A minibinder against a putative MobA-like protein

The target is a putative MobA-like protein from Flavobacteriaceae. Its site spans helices, loops and a short stretch of strand, mixing hydrophobic and charged side chains.

Target sequence: MKKVAILILSAGASKRMGTPKQLLKWGEETLLENAVSTAVNVENTSLFVVLGANAELIQQKITLNAEALYHKDWEQGLGSSIAFGVRTLQKLDFDGVLIMLADQPFVTSYYLKELINSFNSGEKNIIASRFAGSVGVPAIFSAEYFEDLKKLDTDTGAKHIIKAHFQDVETFQADDLVIDIDTVETYKRAYKIKFNTD

Starting binder: VPKTAEEVLEYAATSKEMLDAYAVFMEYLAEHPEELLEEFARLVRKARRTGDPEEKRAVRRIGHMFSVEYVERAEEVARLWQ

A model of the two together, with the target as the first chain:
């Protein structure tokens, strides 16, 4: 059984909805709380959340069952948030990291367990999600890729590393799960679908 | 427009419009949960018996959709997959 950290990326500022995206209602929880709850149900993992924009407000409004990491340079983008989180994790003897986003609420614990089971097999050292004709997160990277992940910046992301190492990648089809909450319209529709309410 | 459990699961397995597929799936699940689960169990047993990659992919995708909302029944059927 490999020791996997789950790194939930939630550092961005989202101003379109009048409330930080992380705090959008998702049933009895918020969008970020849902992501944390999903990850907590994956046994034998250590859970970390990267905060940035609105970090103080978020921590005032909700209590996270996870270790919160503050990324002061969150404005440098998603790649920088990954690099920041991995620098923290590399001090903590993990065999790999599962990277996921807080704004993909249809990603389930069941799916995360599928990824981890594939990683535990040892056949491939990168396990990635395939959706919308591309590859990306949720994804697991073996610790052997932590140096590559730490080099990510504004212009590079997890997809870049996945493509560069394609022979060491296993993919899982996830078009049905990886649905981003990126507009008010998508949020309202996804909410109605999940909770059967107006 | 899907009208039966079989048609609903076929749409769920094949549609590229995922929010549309979820809407149809969740509406039918709310009204006819046992019919939908029975049809899913049939598909799981068929995929297991044949080993067909396309049928396995369909079952995996439908199972994902069940796990979003109807975890206890989907997990039971998925255990039969093992």
């Amino acid at each position: 059984m490999k020791k996997v950290a789950i790194l939930i990326l939630s550092a961005g500022a989202s101003k379109r909805m009048g409330t930080p995206k992380q705090l959008l209602k998702w049933g009895e929880e918020t969008l970020l709380e849902n992501a944390v709850s999903t990850a907590v149900n994956v046994e034998n993992t250590s859970l970390f959340v990267v905060l940035g924009a609105n970090a103080e407000l978020i921590q005032q409004k909700i209590t996270l069952n996870a270790e919160a990491l503050y990324h002061k340079d969150w404005e440098q983008g998603l790649g920088s948030s990954i690099a920041f989180g991995v620098r923290t994790l590399q001090k903590l003897d993990f065999d790999g990291v599962l990277i996921m986003l807080a704004d993909q609420p249809f990603v389930t614990s069941y799916y995360l367990k599928e990824l981890i089971n594939s990683f535990n097999s040892g056949e491939k050292n990168i396990i990635a999600s395939r959706f919308a004709g591309s590859v990306g997160v949720p994804a697991i990277f073996s610790a052997e890729y932590f140096e590559d992940l730490k080099k990510l910046d504004t212009d590079t992301g997890a997809k870049h590393i996945i493509k560069a190492h394609f022979q060491d990648v296993e993919t899982f089809q996830a078009d049905d799960l990886v649905i981003d909450i990126d507009t008010v319209e998508t949020y309202k529709r996804a909410y109605k679908i999940k909770f059967n309410t107006d | 427009v899907p009208k039966t459990a079989e048609e609903v699961l076929e749409y769920a397995a094949t549609s590229k419009e995922m929010l549309d597929a979820y809407a149809v799936f969740m509406e039918y699940l709310a009204e006819h949960p046992e019919e939908l689960l029975e049809e899913f169990a049939r598909l799981v047993r068929k995929a297991r018996r044949t080993g067909d990659p396309e049928e396995k992919r369909a079952v995996r995708r439908i199972g994902h959709m069940f796990s979003v909302e109807y975890v206890e029944r989907a997990e039971e059927v998925a255990r039969l997959w093992q």

The binder has 82 residues, so every residue numbered above 100 here is the target's. Binder helix 2 lies against F106, D175, D176, I179, R189 and I193, while helix 4 reaches a neighbouring surface that includes Y110, E114, D176 and L177. All structures and binding effects are computed predictions, not experimental measurements. Each mutant is compared with the baseline, the best design so far.

The S67→E mutant is set against the starting design, and its predicted binding is far superior. Serine, on helix 4, only grazes target T108, whereas the longer glutamate rests against Y110. Binder M26, E69 and A74 also gain contacts with N196, I193 and Y110 respectively, so the benefit may extend beyond one side chain. The swap joins the baseline.

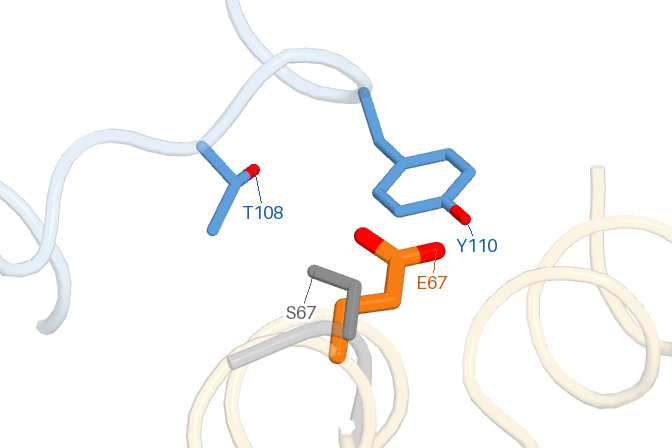
S67→E near target T108 and Y110, with the old side chain gray, the new one orange and target residues blue. Throughout, dashed lines are the polar contacts of just the one model drawn; the description keeps to bonds found in a majority of the models.

Following A23→V, the target is expected to be bound far worse. Alanine on helix 2 lightly touches target I193, and the mutant has no reliable bound structure. There may be too little room for a branched side chain.

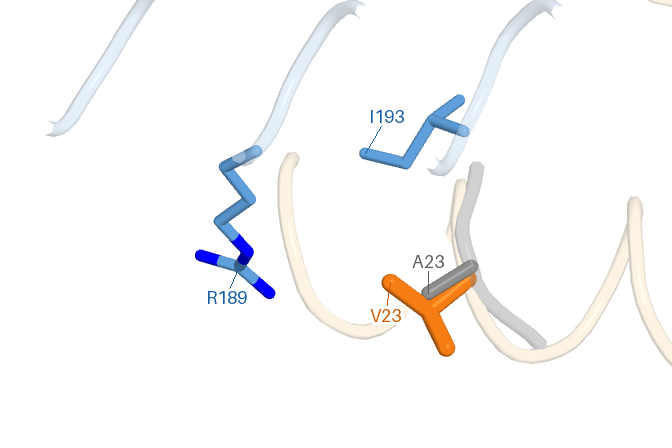
A23→V overlaid on the baseline pose, with target R189 and I193.

H64→Y is predicted to render the binder far less potent. The helix 4 histidine hydrogen-bonds to target E114 and D176 and lies against L177. With tyrosine the binder cannot be placed confidently, perhaps because the larger ring cannot reproduce that polar geometry.

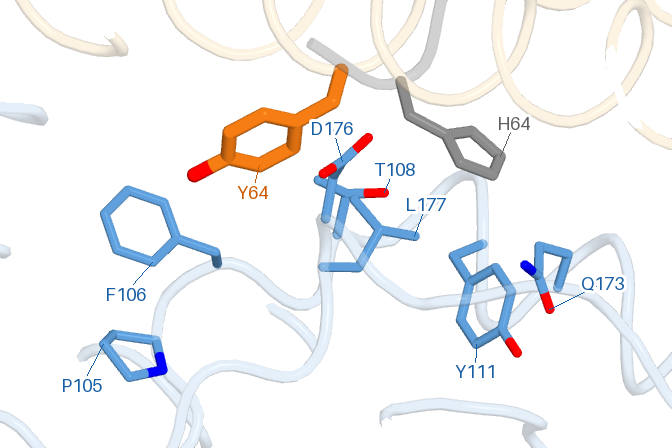
H64→Y among target residues including Y111, D176 and L177.

Once D20→Y + R60→W is introduced, modelled binding becomes far weaker, with no dependable pose. In the baseline, binder D20 forms a salt bridge with target R189, and R60 forms one with E114 while touching F172. Neutral aromatics cannot keep either charge pair, though the cost of each swap is unknown.

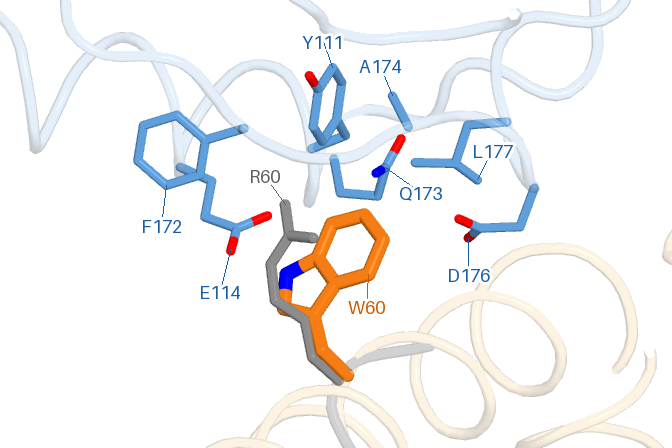
R60→W overlaid on the baseline pose, with target residues including E114 and F172.

For M18→H + Q82→M, the predicted verdict is a greatly impaired binder with an uncertain placement. M18 on helix 2 lies along target D175 and D176, and the terminal Q82 just brushes Y110. Histidine may fit less well than flexible methionine, but either swap could be responsible.

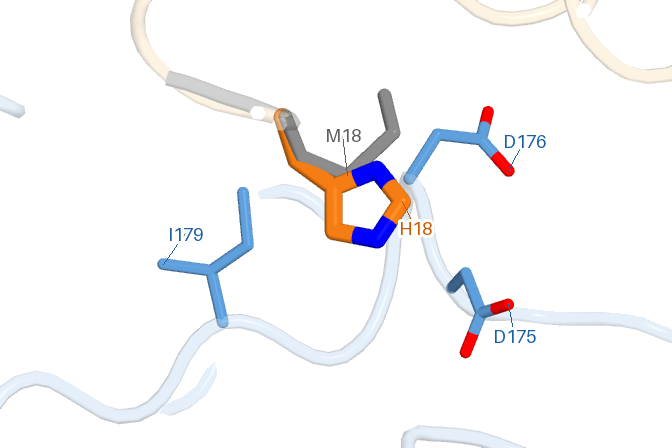
M18→H beside target D175, D176 and I179.

Set against the baseline, E75→F is far inferior in predicted binding, and no convincing complex emerges. E75 on helix 5 hydrogen-bonds to target Y110 through its backbone. Phenylalanine could in principle do the same, so this contact does not explain the loss.

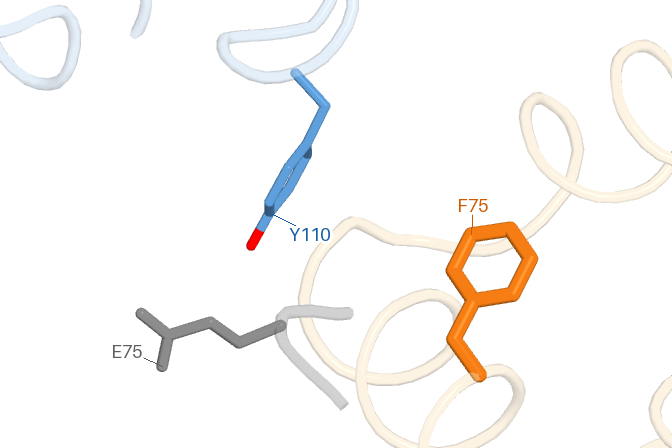
E75→F overlaid on the baseline pose, with target Y110.

Following H64→M + V68→M, the target is expected to be held far more weakly, in no clear arrangement. Methionine cannot replace the histidine's hydrogen bonds, and it may crowd the spot where binder V68 meets target F106 and bonds through its backbone to K194. The two effects cannot be separated.

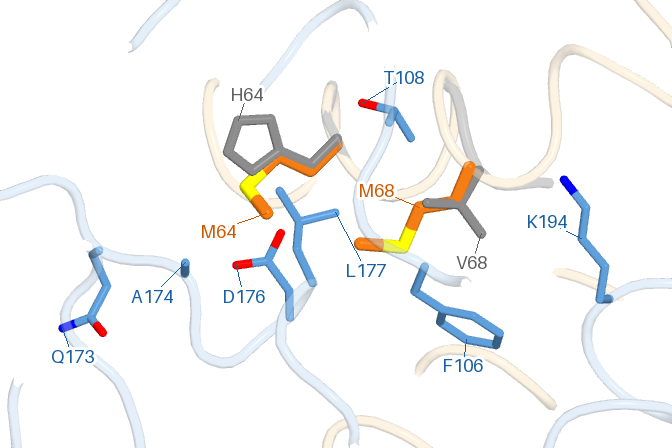
H64→M + V68→M overlaid on the baseline pose, with target residues including F106, D176 and K194.

R61→M is predicted to make the binder less potent. Arginine on helix 4 rests against target D176, while methionine contacts Q173 instead. Losing a positive charge beside the aspartate is a plausible cause.

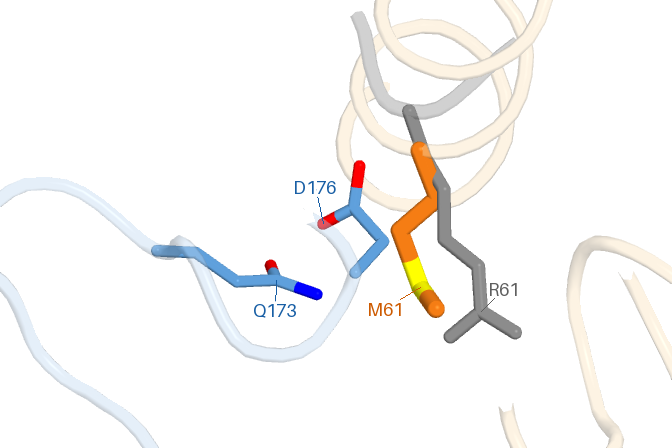
R61→M with target Q173 and D176.

Once V71→P + Q82→R is introduced, the modelled binder becomes far tighter. Loop residue V71 only skims target K194, and proline makes no lasting contact. At the binder's end, arginine turns a glancing contact with Y110 into real packing and adds a salt bridge to E114. The contacts point to arginine, although proline may help by stiffening the loop. Both swaps are carried forward.

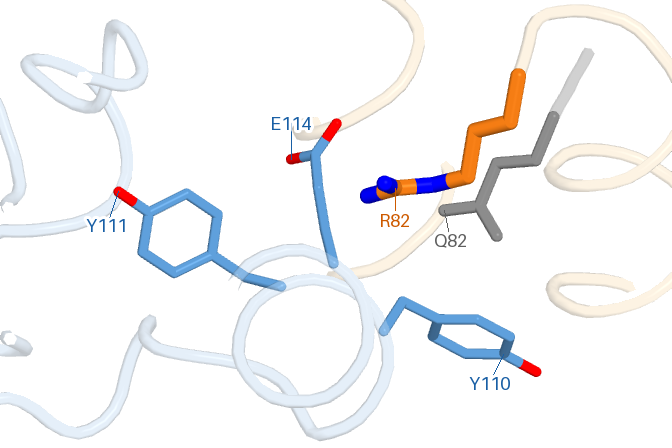
Q82→R with target Y110, Y111 and E114.

For L19→F + E67→D, the computed verdict is severely impaired binding, without a trustworthy pose. Binder L19 nestles among target I179, R189 and I193, where phenylalanine may be too bulky. Aspartate keeps the charge of E67 but may fall short of Y110. Either change could account for the result.

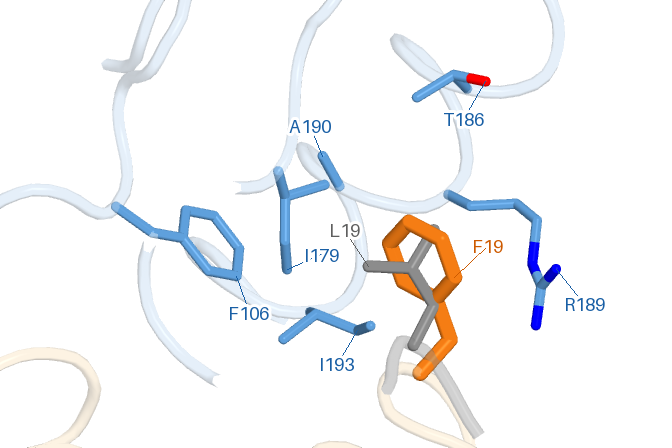
L19→F among target residues including I179, R189 and I193.

The R61→H + A78→V mutant is compared with the baseline, and its predicted binding is far poorer, with its position on the target unresolved. Binder R61 contacts D176, and A78 on helix 5 sits against Y110. Lost reach and charge at the first position, or added bulk at the second, could be the cause.

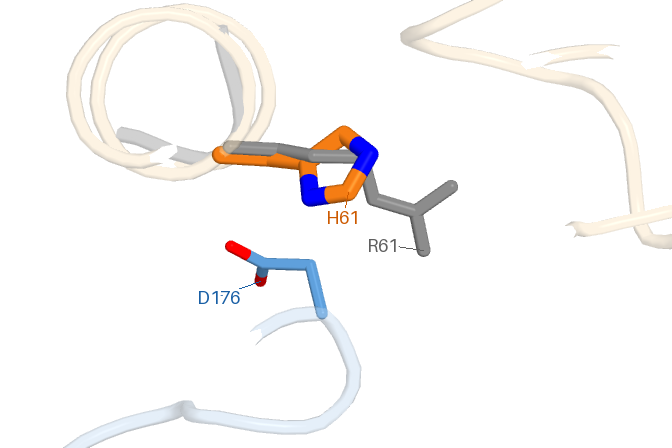
R61→H overlaid on the baseline pose, with target D176.

Following Y22→W, the target is expected to be bound about as well as before. Tryptophan keeps this helix 2 position against target F106, D176 and I193 and still hydrogen-bonds to the D176 backbone. Its contact with I179 goes, while binder L19 gains a backbone hydrogen bond to R189. Either aromatic donor seems to suit the site, and the baseline keeps tyrosine.

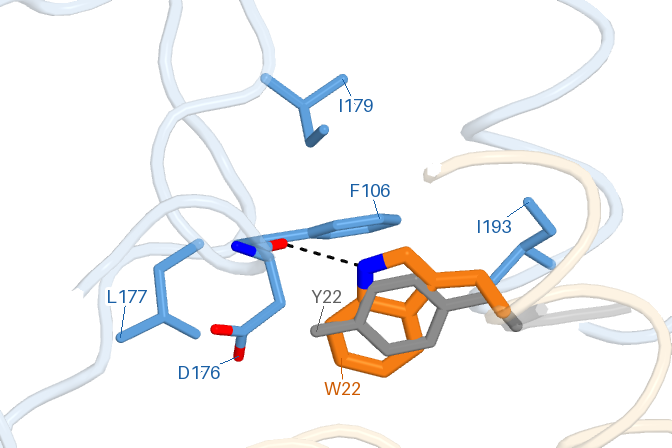
Y22→W with target F106, D176, L177, I179 and I193.

M65→H is predicted to leave the binder far less potent, with no well-defined complex. M65 on helix 4 makes only marginal contact with target D176, too little to explain the result. It may instead support the binder's own fold.

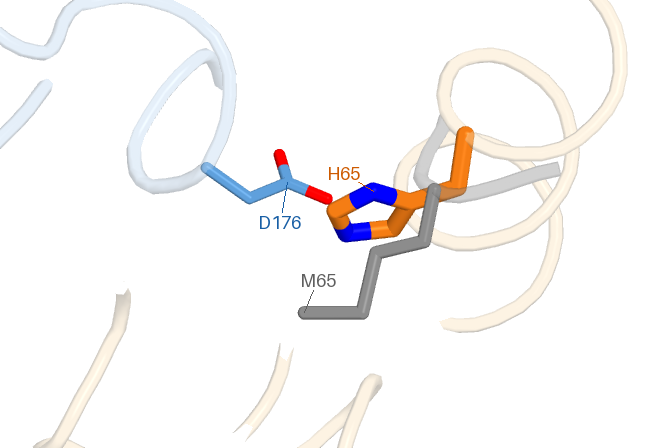
M65→H beside target D176.

Once E67→Q is introduced, modelled binding becomes far weaker. Glutamine still lies against target Y110, but binder R82 loses both its Y110 contact and its E114 salt bridge. H64 gains contact with Y111 and a hydrogen bond to E114, apparently without compensating. Since glutamine is nearly the same size, the charge of E67 may matter, perhaps by positioning R82.

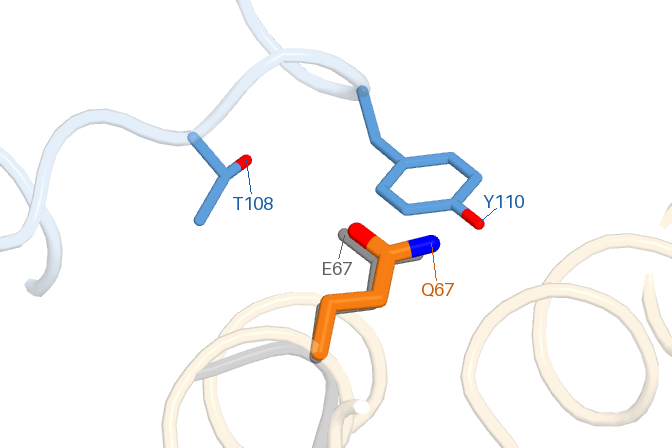
E67→Q with target T108 and Y110.

For R82→S, the predicted verdict is a greatly impaired binder. Short, neutral serine keeps neither the packing against target Y110 nor the salt bridge to E114, and binder E75 loses its backbone bond to Y110. P71 is still present, which suggests that the arginine matters in its own right.

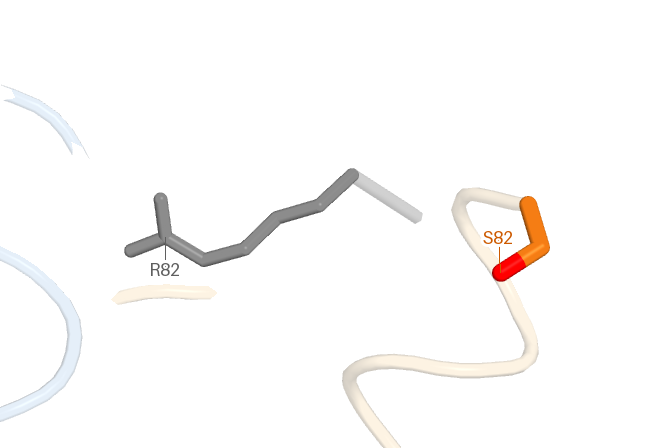
R82→S, with the baseline binder overlaid on the mutant's pose and no target residues drawn.

Set against the baseline, H64→R is inferior in predicted binding. Histidine hydrogen-bonds to target D176 and touches L177. Arginine keeps L177, forms a salt bridge with D176 and bonds to the Q173 backbone, but binder M18 loses contact with D175. The longer side chain may gain its interactions at the expense of the surrounding fit.

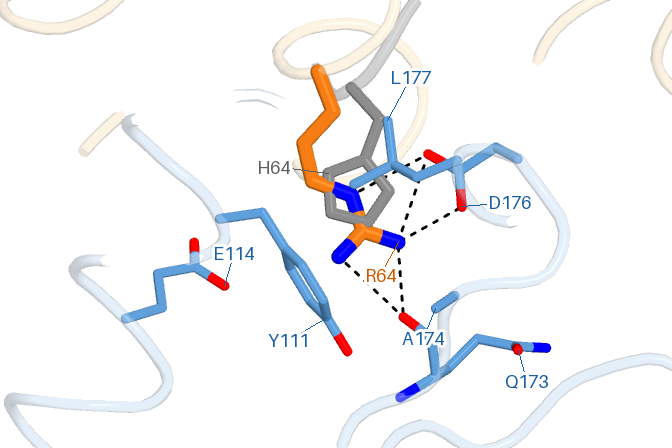
H64→R among target residues including Q173, D176 and L177.

Following L19→R + E67→W, the target is expected to be bound far worse, and no credible pose is found. Arginine would bring positive charge to the leucine's seat among target I179, R189 and I193, while tryptophan replaces the acid beside Y110 with a bulky ring. Neither swap can be blamed alone.

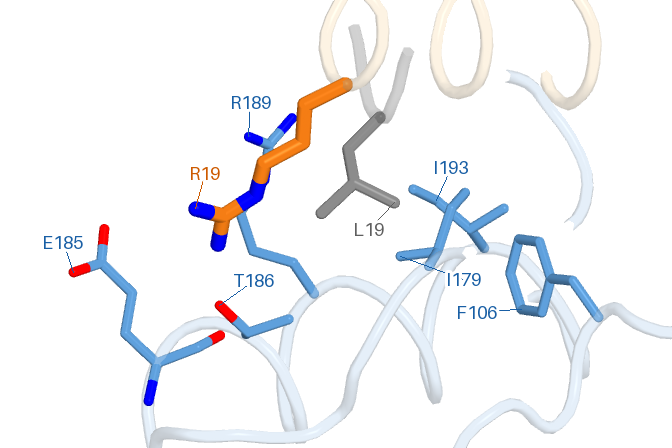
L19→R overlaid on the baseline pose, with target residues including I179, R189 and I193.

The best design overall is S67→E + V71→P + Q82→R. It is predicted to bind far better than the start, with a confidently modelled interface.

Final binder: VPKTAEEVLEYAATSKEMLDAYAVFMEYLAEHPEELLEEFARLVRKARRTGDPEEKRAVRRIGHMFEVEYPERAEEVARLWR

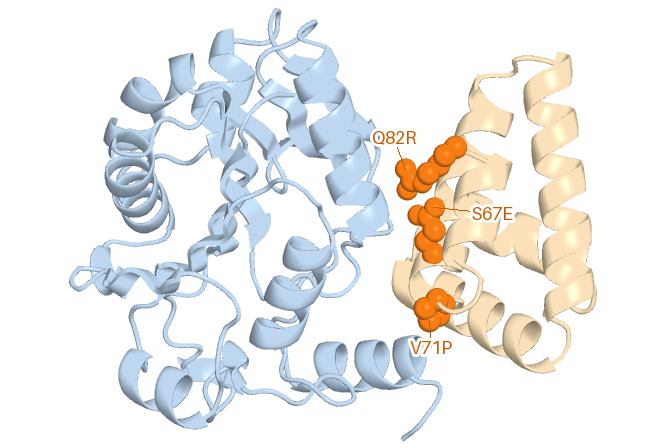
The final complex, with the target pale blue, the binder pale orange and the side chains of S67→E + V71→P + Q82→R as orange spheres.

The predictions favor a binder that covers the target's hydrophobic patch at F106, I179 and I193 and also engages Y110 and E114. On the patch, they favor an aromatic hydrogen-bond donor at binder position 22, either tyrosine or tryptophan, and a small alanine at 23. Around Y110 and E114, they favor glutamate at 67 and arginine at 82, where both reach and charge appear to count. Beside target D176, histidine at 64 fares better than tyrosine or arginine, and arginine at 61 better than methionine.

The predictions also support keeping the binder's nonpolar M18, L19, V68 and A78 and the salt bridges from D20 and R60, although these positions are changed only in paired swaps. They disfavor adding bulk at close contacts and removing charges that face opposite charges on the target. Binder M65 and E75 are best kept too, since the one swap tried at each is predicted to be very costly despite little side-chain contact with the target.